Editing a minibinder against a GxxExxY protein

A tryptophan lies on a strand of the target, a GxxExxY protein from a Euryarchaeota archaeon, in a site made of strands, loops and a helix. The design set against it is a 66-residue minibinder. Nothing here is measured in a lab: all structures are modelled and all outcomes are predictions.

Target sequence: MDRALSNTCDIIYELACEVNEELHYQYHSSMEESFQSALSSELRGKRFVFHSESVIELHYKGFPVKESKPDYIIMPGGPNKFEHNIVVEVKHLATPGLDKNRIQLFTYLNSGPTNNNPLTKSLRYGILLIWPALKNPTMSDDGRFAELSKPVPKPIMEIWRSTNTTKRTRFELLKSWE

Starting binder: SERILIFDFTRDDDGRLTLTITTNDETIIGNSREEMKQAFRQFFGPDVDISFFFQPLNDDLDVFFN

Backbone model:
């Protein structure tokens, strides 16, 4: 695996772990938006270059049939020395590692290049990031913190590469964190 | 993290599609629309929602090759 990609992924995973620890320790909501907003703040603090409002159109025989918005597209810049854009999908799930989330990521990687959008046109790399949701947590007396009776599970992160030719589309898991 | 997981969609010279799913322990092959659906269900379980790939308007794997 490319060293610059590996280094960038390690930084992103470390930030995801910081978000996981801070929000579970101060947890009073299980909303995915809170985890995503915290990660966005961490990415900005590390001076990552990213976009969070891109649309990817799914095309069938030249016709748009669906629109999706990936959570992030990370671009070269700041601590990220990798020279390709990376699409990121984040989830906050009580049930870990559902494979339909991988399929969502594959759809971004396969469909983005069919869009005339410089952010998605050359997408070949995707991150799936999953924070574990606590199931029925016990809350502190003031309701602002989750009382932890077990170690908080670590986030799961995967980096995928797509390869496209006229006769082949391949999705390959390059590395996972847990 | 030495996990192998590869989804490989190939088209032969006759335009026929094959899905190969490769893991550390197994290889699952589907050579038709129904076999590809079965390969997904075998790997992901019978309750996985695969409707996105096999919706009537967007029938199977053309999305992956366009």
């Amino acid at each position: 695996m490319d060293r610059a990609l590996s280094n960038t992924c390690d930084i992103i995973y470390e930030l995801a772990c910081e978000v996981n620890e801070e929000l579970h320790y101060q947890y009073h909501s299980s909303m995915e938006e809170s985890f995503q907003s915290a990660l966005s703040s961490e990415l900005r603090g590390k001076r990552f270059v990213f976009h969070s409002e891109s649309v990817i159109e799914l095309h069938y025989k030249g016709f748009p049939v669906k629109e999706s918005k990936p959570d992030y597209i990370i671009m070269p810049g700041g601590p990220n020395k990798f020279e390709h854009n990376i699409v990121v999908e984040v989830k906050h799930l009580a049930t870990p590692g559902l494979d339909k989330n991988r399929i969502q990521l594959f759809t971004y990687l396969n469909s983005g290049p069919t869009n005339n959008n410089p952010l998605t046109k050359s997408l070949r790399y995707g991150i799936l990031l999953i924070w574990p949701a606590l199931k029925n947590p016990t809350m502190s007396d003031d309701g602002r913190f989750a009382e932890l009776s077990k170690p908080v599970p670590k986030p799961i992160m995967e980096i995928w590469r797509s390869t496209n030719t006229t006769k082949r589309t391949r999705f390959e898991l390059l590395k996972s964190w847990e | 993290s030495e996990r192998i997981l590869i989804f490989d969609f190939t088209r032969d010279d006759d335009g026929r599609l094959t899905l190969t799913i490769t893991t550390n322990d197994e290889t699952i092959i589907g050579n038709s629309r129904e076999e590809m659906k079965q390969a997904f269900r075998q790997f992901f379980g019978p309750d996985v929602d695969i409707s996105f790939f096999f919706q009537p308007l967007n029938d199977d794997l053309d999305v992956f090759f366009n």

The binder's first strand pairs with the target's through backbone hydrogen bonds from K167 to L173, and its helices lean on target I103 and N110. Edits are always in the binder. Each variant is compared with the parent, the best design so far.

The first variant is I6Q+D8A+F64L+F65L. On the first strand, I6 lies against target R170 and E172, and D8 forms a salt bridge with target R168. Near the tail, F64 touches target N110 and F171, and F65 target R168 and T169. A quick computational pass suggests the set badly hurts binding. No reliable pose emerges. Losing a charge pair and both rings together may be too much.

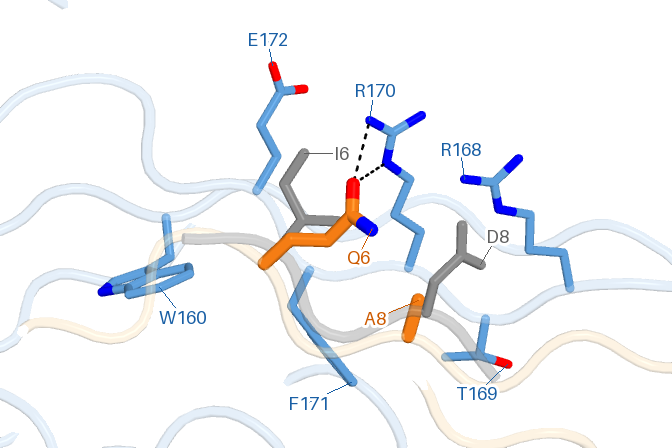
I6Q and D8A near target R168, R170 and E172, with old side chains gray, new ones orange and target residues blue. Throughout, dashed lines are the polar contacts of just the one model drawn; the text follows the consensus of the predictions, so the two can differ.

Next is R11L+P56A+D60L+V63S. Strand residue R11 contacts target K167. In the second helix, P56 and D60 have no lasting contacts, while V63 touches target L58 and bonds through its backbone to target N110. The set is predicted to strengthen binding greatly and becomes the parent. The pose shifts: A56 meets target I103, L60 covers target I103, F106 and T107, and S63 adds a hydrogen bond to target N110. L11 keeps the backbone bond to target K167. Replacing a charge with leucine beside a greasy patch and removing a helical proline both plausibly help, though no edit is isolated.

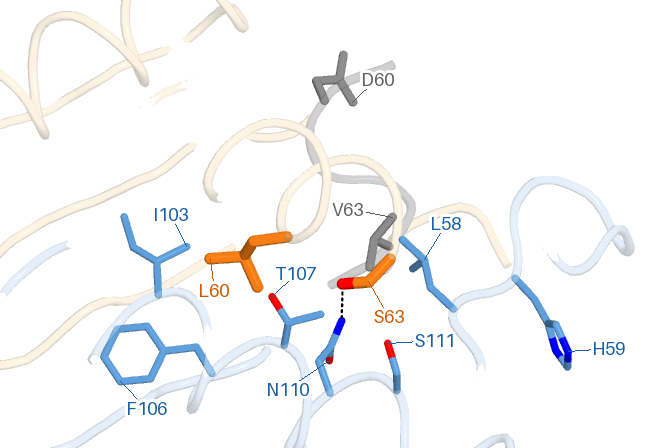
V63S and D60L with target I103, F106, T107 and N110.

In L5A+F65Y, strand residue L5 starts out against target W160 and L173, while F65 now rests on target Y60 and bonds to the backbone of target K61. This variant will presumably bind far more weakly than the parent. Its placement is uncertain. Alanine may be too small to cover the tryptophan, and it favors strands less than leucine does.

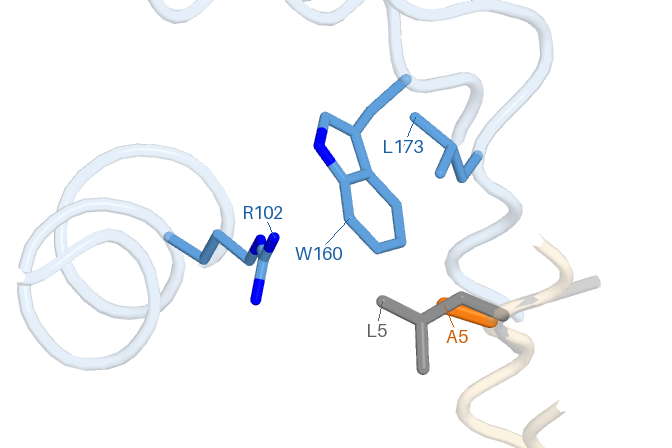
L5A beside target W160 and L173.

I6M+F9Y+F43W+F52W alters I6, next to target R170 and E172, and F9, which pairs with target T169 and lies on target F171. In the helices, F43 grazes target R102 and F52 touches target K100. The model estimates sharply diminished binding and cannot settle on a pose. Enlarging three rings at once could crowd the interface or the binder's own fold.

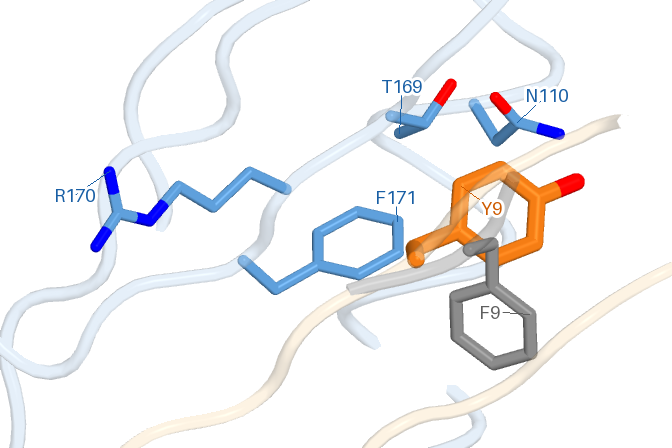
F9Y near target T169 and F171, with the variant laid onto the earlier pose.

E2K+L5F+D8E+S63N involves E2, which brushes target L174, and L5, against target W160. D8 now bridges to target R168 and R170, and S63 bonds to target N110. The variant behaves as a severely compromised binder in the prediction. There is no dependable structure to read, but the edits at 5, 8 and 63 all add bulk at established contacts, where room may be short.

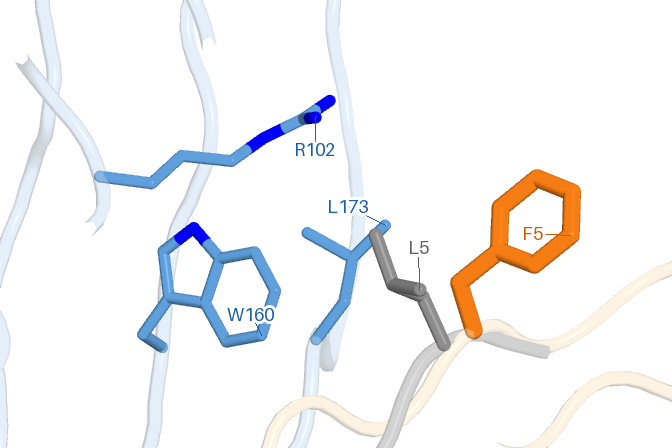
L5F near target W160 and L173, with the variant laid onto the earlier pose.

F52A+F64S removes two rings from the second helix, F52 from target K100 and F64 from target N110 and T169. Against the target, this makes for a worse predicted binder. A52 only skims target L58 and K66, and S64 holds nothing steadily. In the shifted pose, binder D59 loses its salt bridge to target K66 and binder L60 leaves target I103. The rings may help seat this helix.

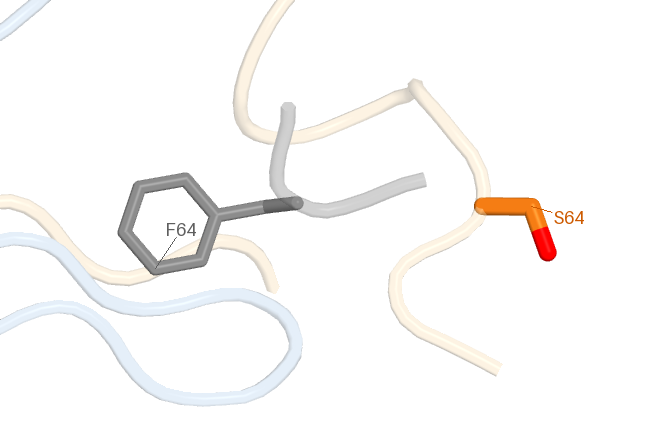
F64S, with the old binder laid onto the new pose and no target residue near enough to draw.

F9W+F53Y changes the ring on target F171 and the second-helix ring on target I103. On a quick pass, predicted binding seems to suffer heavily. The model offers no trustworthy arrangement. Both edits bring size and a polar group to nonpolar contacts, which may fit poorly.

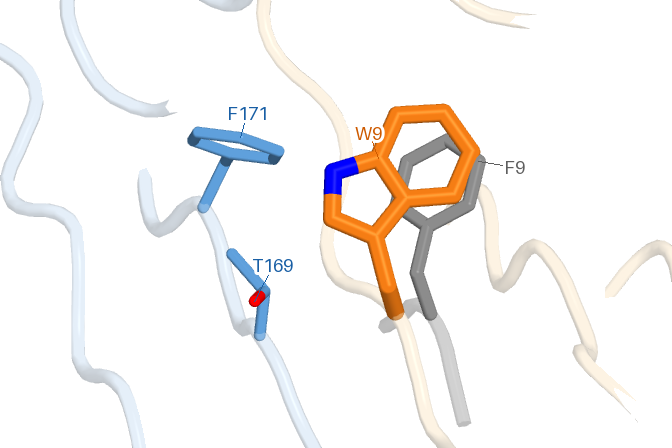
F9W by target T169 and F171, with the variant laid onto the earlier pose.

E2S+F64Y edits the loop residue that brushes target L174 and the ring against target N110 and T169. The pair greatly weakens computed binding. S2 has no stable partner, Y64 only grazes target T165 and T166, and binder L60 loses target I103, F106 and T107. With both serine and tyrosine giving up the contacts at 64, phenylalanine appears the better fit, although neither is tested alone.

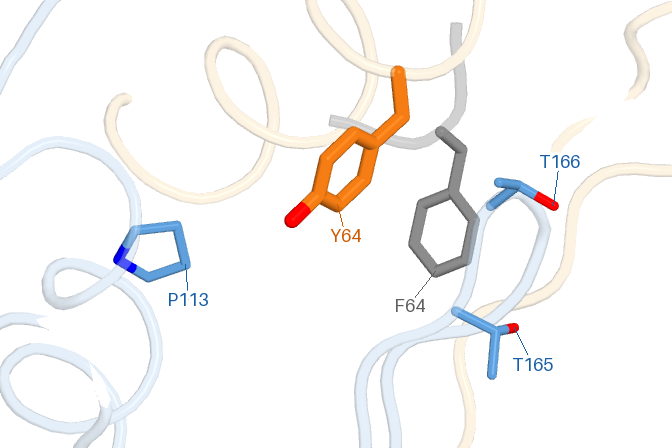
F64Y near target T165 and T166, with the old binder laid onto the new pose.

L5V+N66Q returns to the leucine against target W160 and L173, and changes the terminal asparagine, which touches target H59 and T114. The variant is expected to bind more strongly than the parent, and replaces it. V5 retains the leucine's contacts and backbone bond, and Q66 gains a hydrogen bond to target T114. Valine suits strands and may cover enough surface without crowding, while glutamine reaches farther than asparagine. Either could account for the gain.

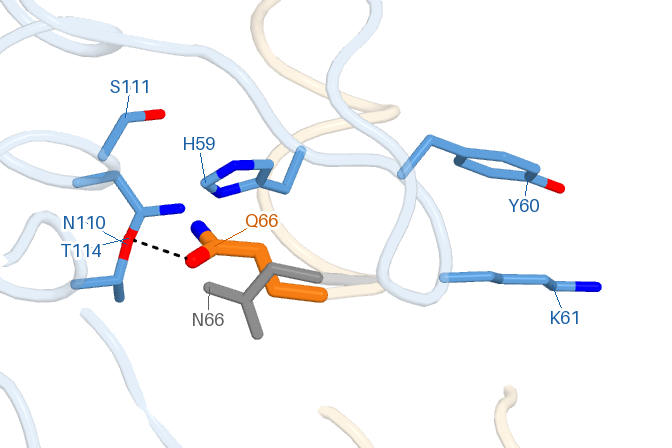
N66Q with target H59 and T114.

F9I+F52A replaces the rings lying on target F171 and K100. Our model estimates that binding falls steeply. I9 still pairs with target T169 but no longer touches target F171, whereas A52 keeps contact with target K100. The lost ring-to-ring contact is a likely cause, though F52A also appears in an earlier weakened variant.

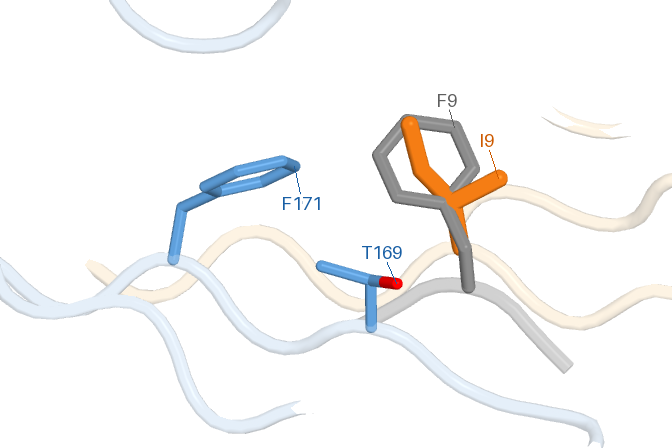
F9I next to target T169 and F171.

In Q55A+F65M, helix residue Q55 has only a faint contact with target K66, and F65 engages target Y60 and K61. As modelled, the variant is a badly compromised binder. Neither new residue finds a steady partner, and the pose moves, taking binder F52 off target K100 and binder F53 off target I103. A flat ring at 65 may anchor the tail in a way that flexible methionine cannot.

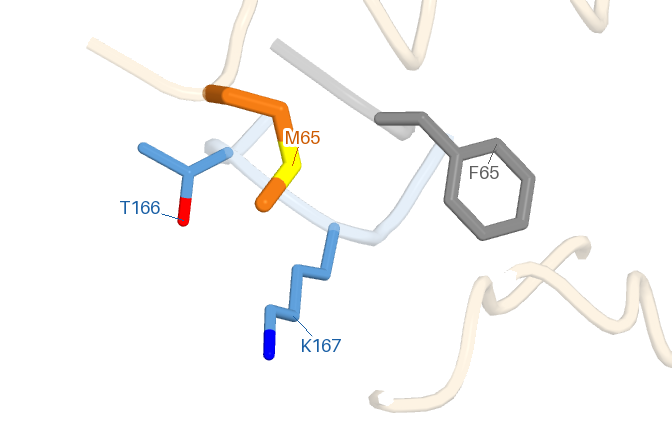
F65M near target T166 and K167, with the old binder laid onto the new pose.

I6Y+L11E+F43Q changes I6 beside target R170 and E172, L11 in its backbone pairing with target K167, and F43 at the fringe of target R102. These edits make for a far worse predicted binder. No credible pose appears, so the cause stays open. Placing glutamate near a lysine does not rescue the set.

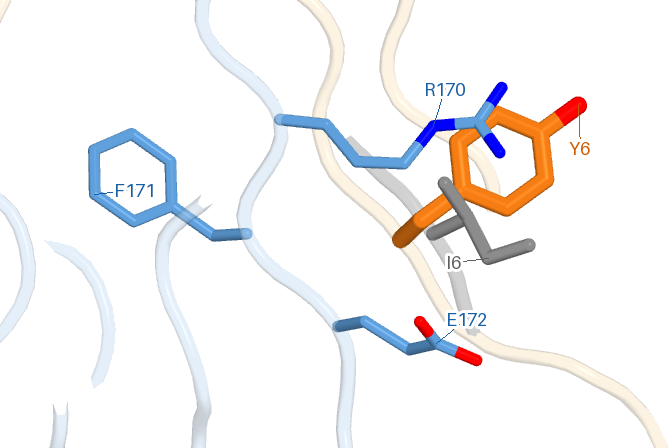
I6Y with target R170, F171 and E172.

F7L+L11I stays on the first strand, where F7 nestles among target F106, W160 and F171, and L11 pairs with target K167. A quick pass predicts serious harm to binding. Yet both new residues keep the old partners, while binder D62 leaves target Y60. The contacts explain little, though leucine may fill the aromatic cluster less fully.

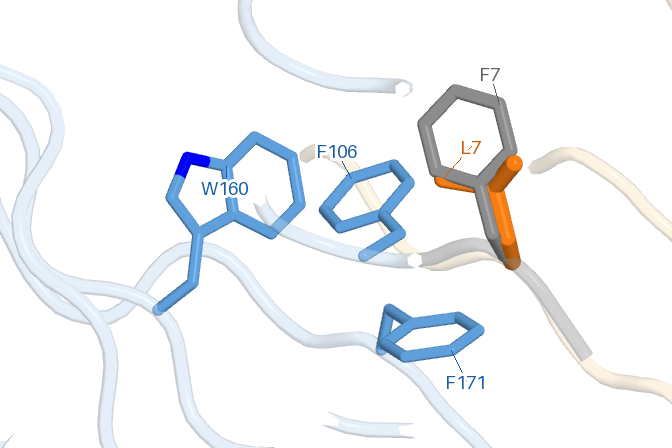
F7L among target F106, W160 and F171.

I6L+D8L+F52M+D62N touches I6 by target R170 and E172, D8 in its salt bridges to target R168 and R170, F52 on target K100 and D62 on target Y60. The set is computed to weaken binding drastically. The binder has no well-defined position. Leucine cannot pair with the arginines' charge, which is one possible cost among several.

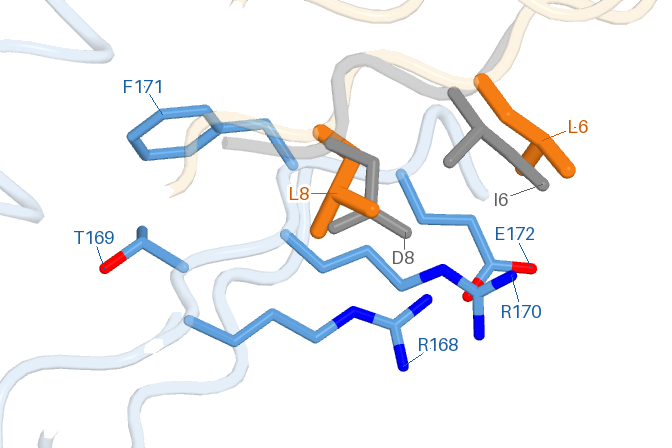
I6L and D8L near target R168, R170 and E172, with the variant laid onto the earlier pose.

In R3T+F9V+T10F, loop residue R3 forms a salt bridge with target E158 but sits near the like charge of target R102. F9 lies on target F171, and T10 skims target K167 and R168. This variant will presumably bind much more weakly than the parent. The pose shifts, T3 gives up the salt bridge, and V9 misses target F171, just as isoleucine does. F10 gains fuller contact with target K167 and R168, apparently too little to compensate.

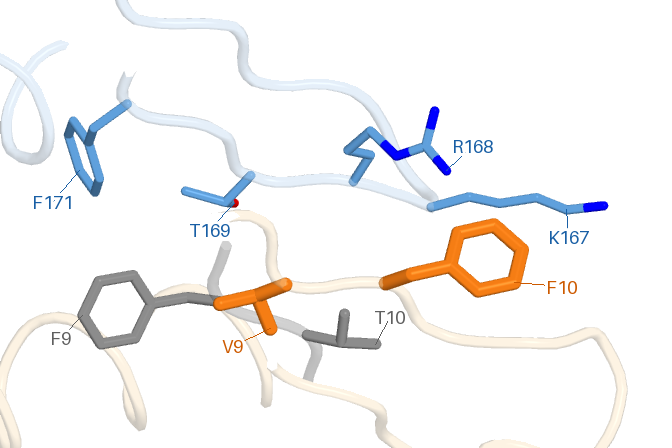
F9V and T10F along target K167, R168, T169 and F171.

I50N+D59E changes a loop residue with no lasting target contact and a helix residue that touches target L58 and bridges to target K66. The model estimates a boost in binding, and this becomes the parent. N50 just reaches target G97, and E59 keeps the aspartate's partners. Contacts change too little to explain the gain, but glutamate generally suits a helix better than aspartate does.

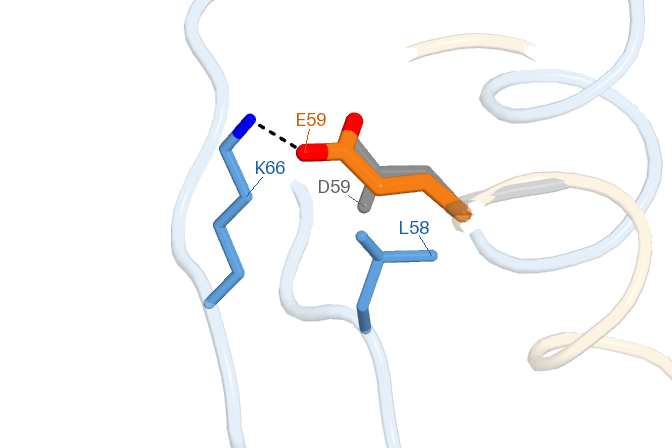
D59E with target L58 and K66.

F44Y+L57V+F65Y edits F44 in the first helix, against target D99 and R102, along with L57 on target I103 and F65 at target Y60 and K61. The variant behaves as an improved binder in the model and is kept. Y44 adds a hydrogen bond to target R102 and reaches target I103, from which V57 largely withdraws. Y65 preserves the old contacts. A hydroxyl plausibly suits the charged surroundings of 44, though its effect is not isolated. Since tyrosine at 65 is tolerated here, L5A becomes the likelier cause of the earlier L5A+F65Y loss.

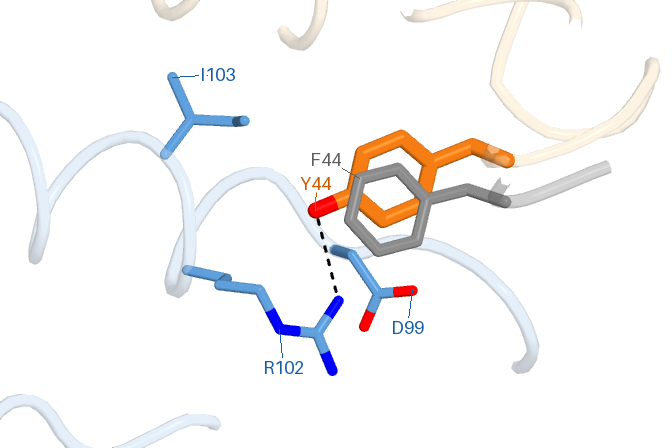
F44Y with target D99, R102 and I103.

This last parent is the best design overall, with a confidently modelled interface and far better predicted binding than the start. It carries L5V+R11L+F44Y+I50N+P56A+L57V+D59E+D60L+V63S+F65Y+N66Q.

Final binder: SERIVIFDFTLDDDGRLTLTITTNDETIIGNSREEMKQAFRQFYGPDVDNSFFFQAVNELLDSFYQ

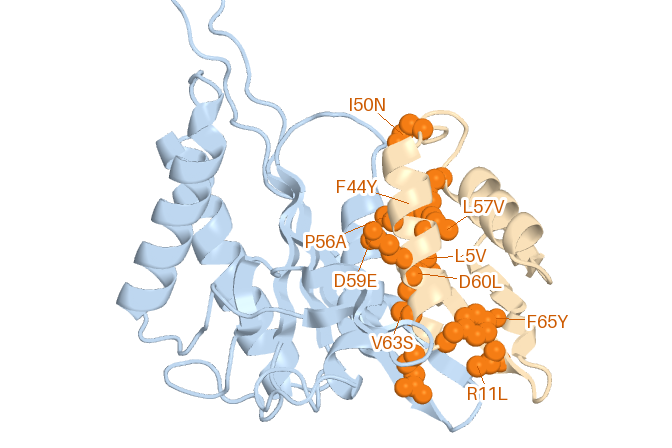
The final complex, with the target pale blue, the binder pale orange and side chains changed from the start as orange spheres.

Because edits always come in groups, single-position preferences remain inferences. The predictions favor a binder strand paired with target K167 to L173, with a medium nonpolar side chain such as valine at 5 against target W160, phenylalanine at 7 and 9 around target F171, isoleucine at 6, and aspartate at 8 facing target R170. They favor nonpolar cover for target I103 and F106, from binder F53, A56 and L60, with phenylalanine retained at 64. Around that core they favor matched polar groups: binder R3 for target E158, Y44 for target R102, E59 for target K66 and S63 for target N110. Binder position 65 appears to need phenylalanine or tyrosine against target Y60. The predictions disfavor variants that put alanine or a ring at 5, remove the charge at 8, or replace the phenylalanines at 7, 9, 52 or 64, even with another aromatic residue where one is tried.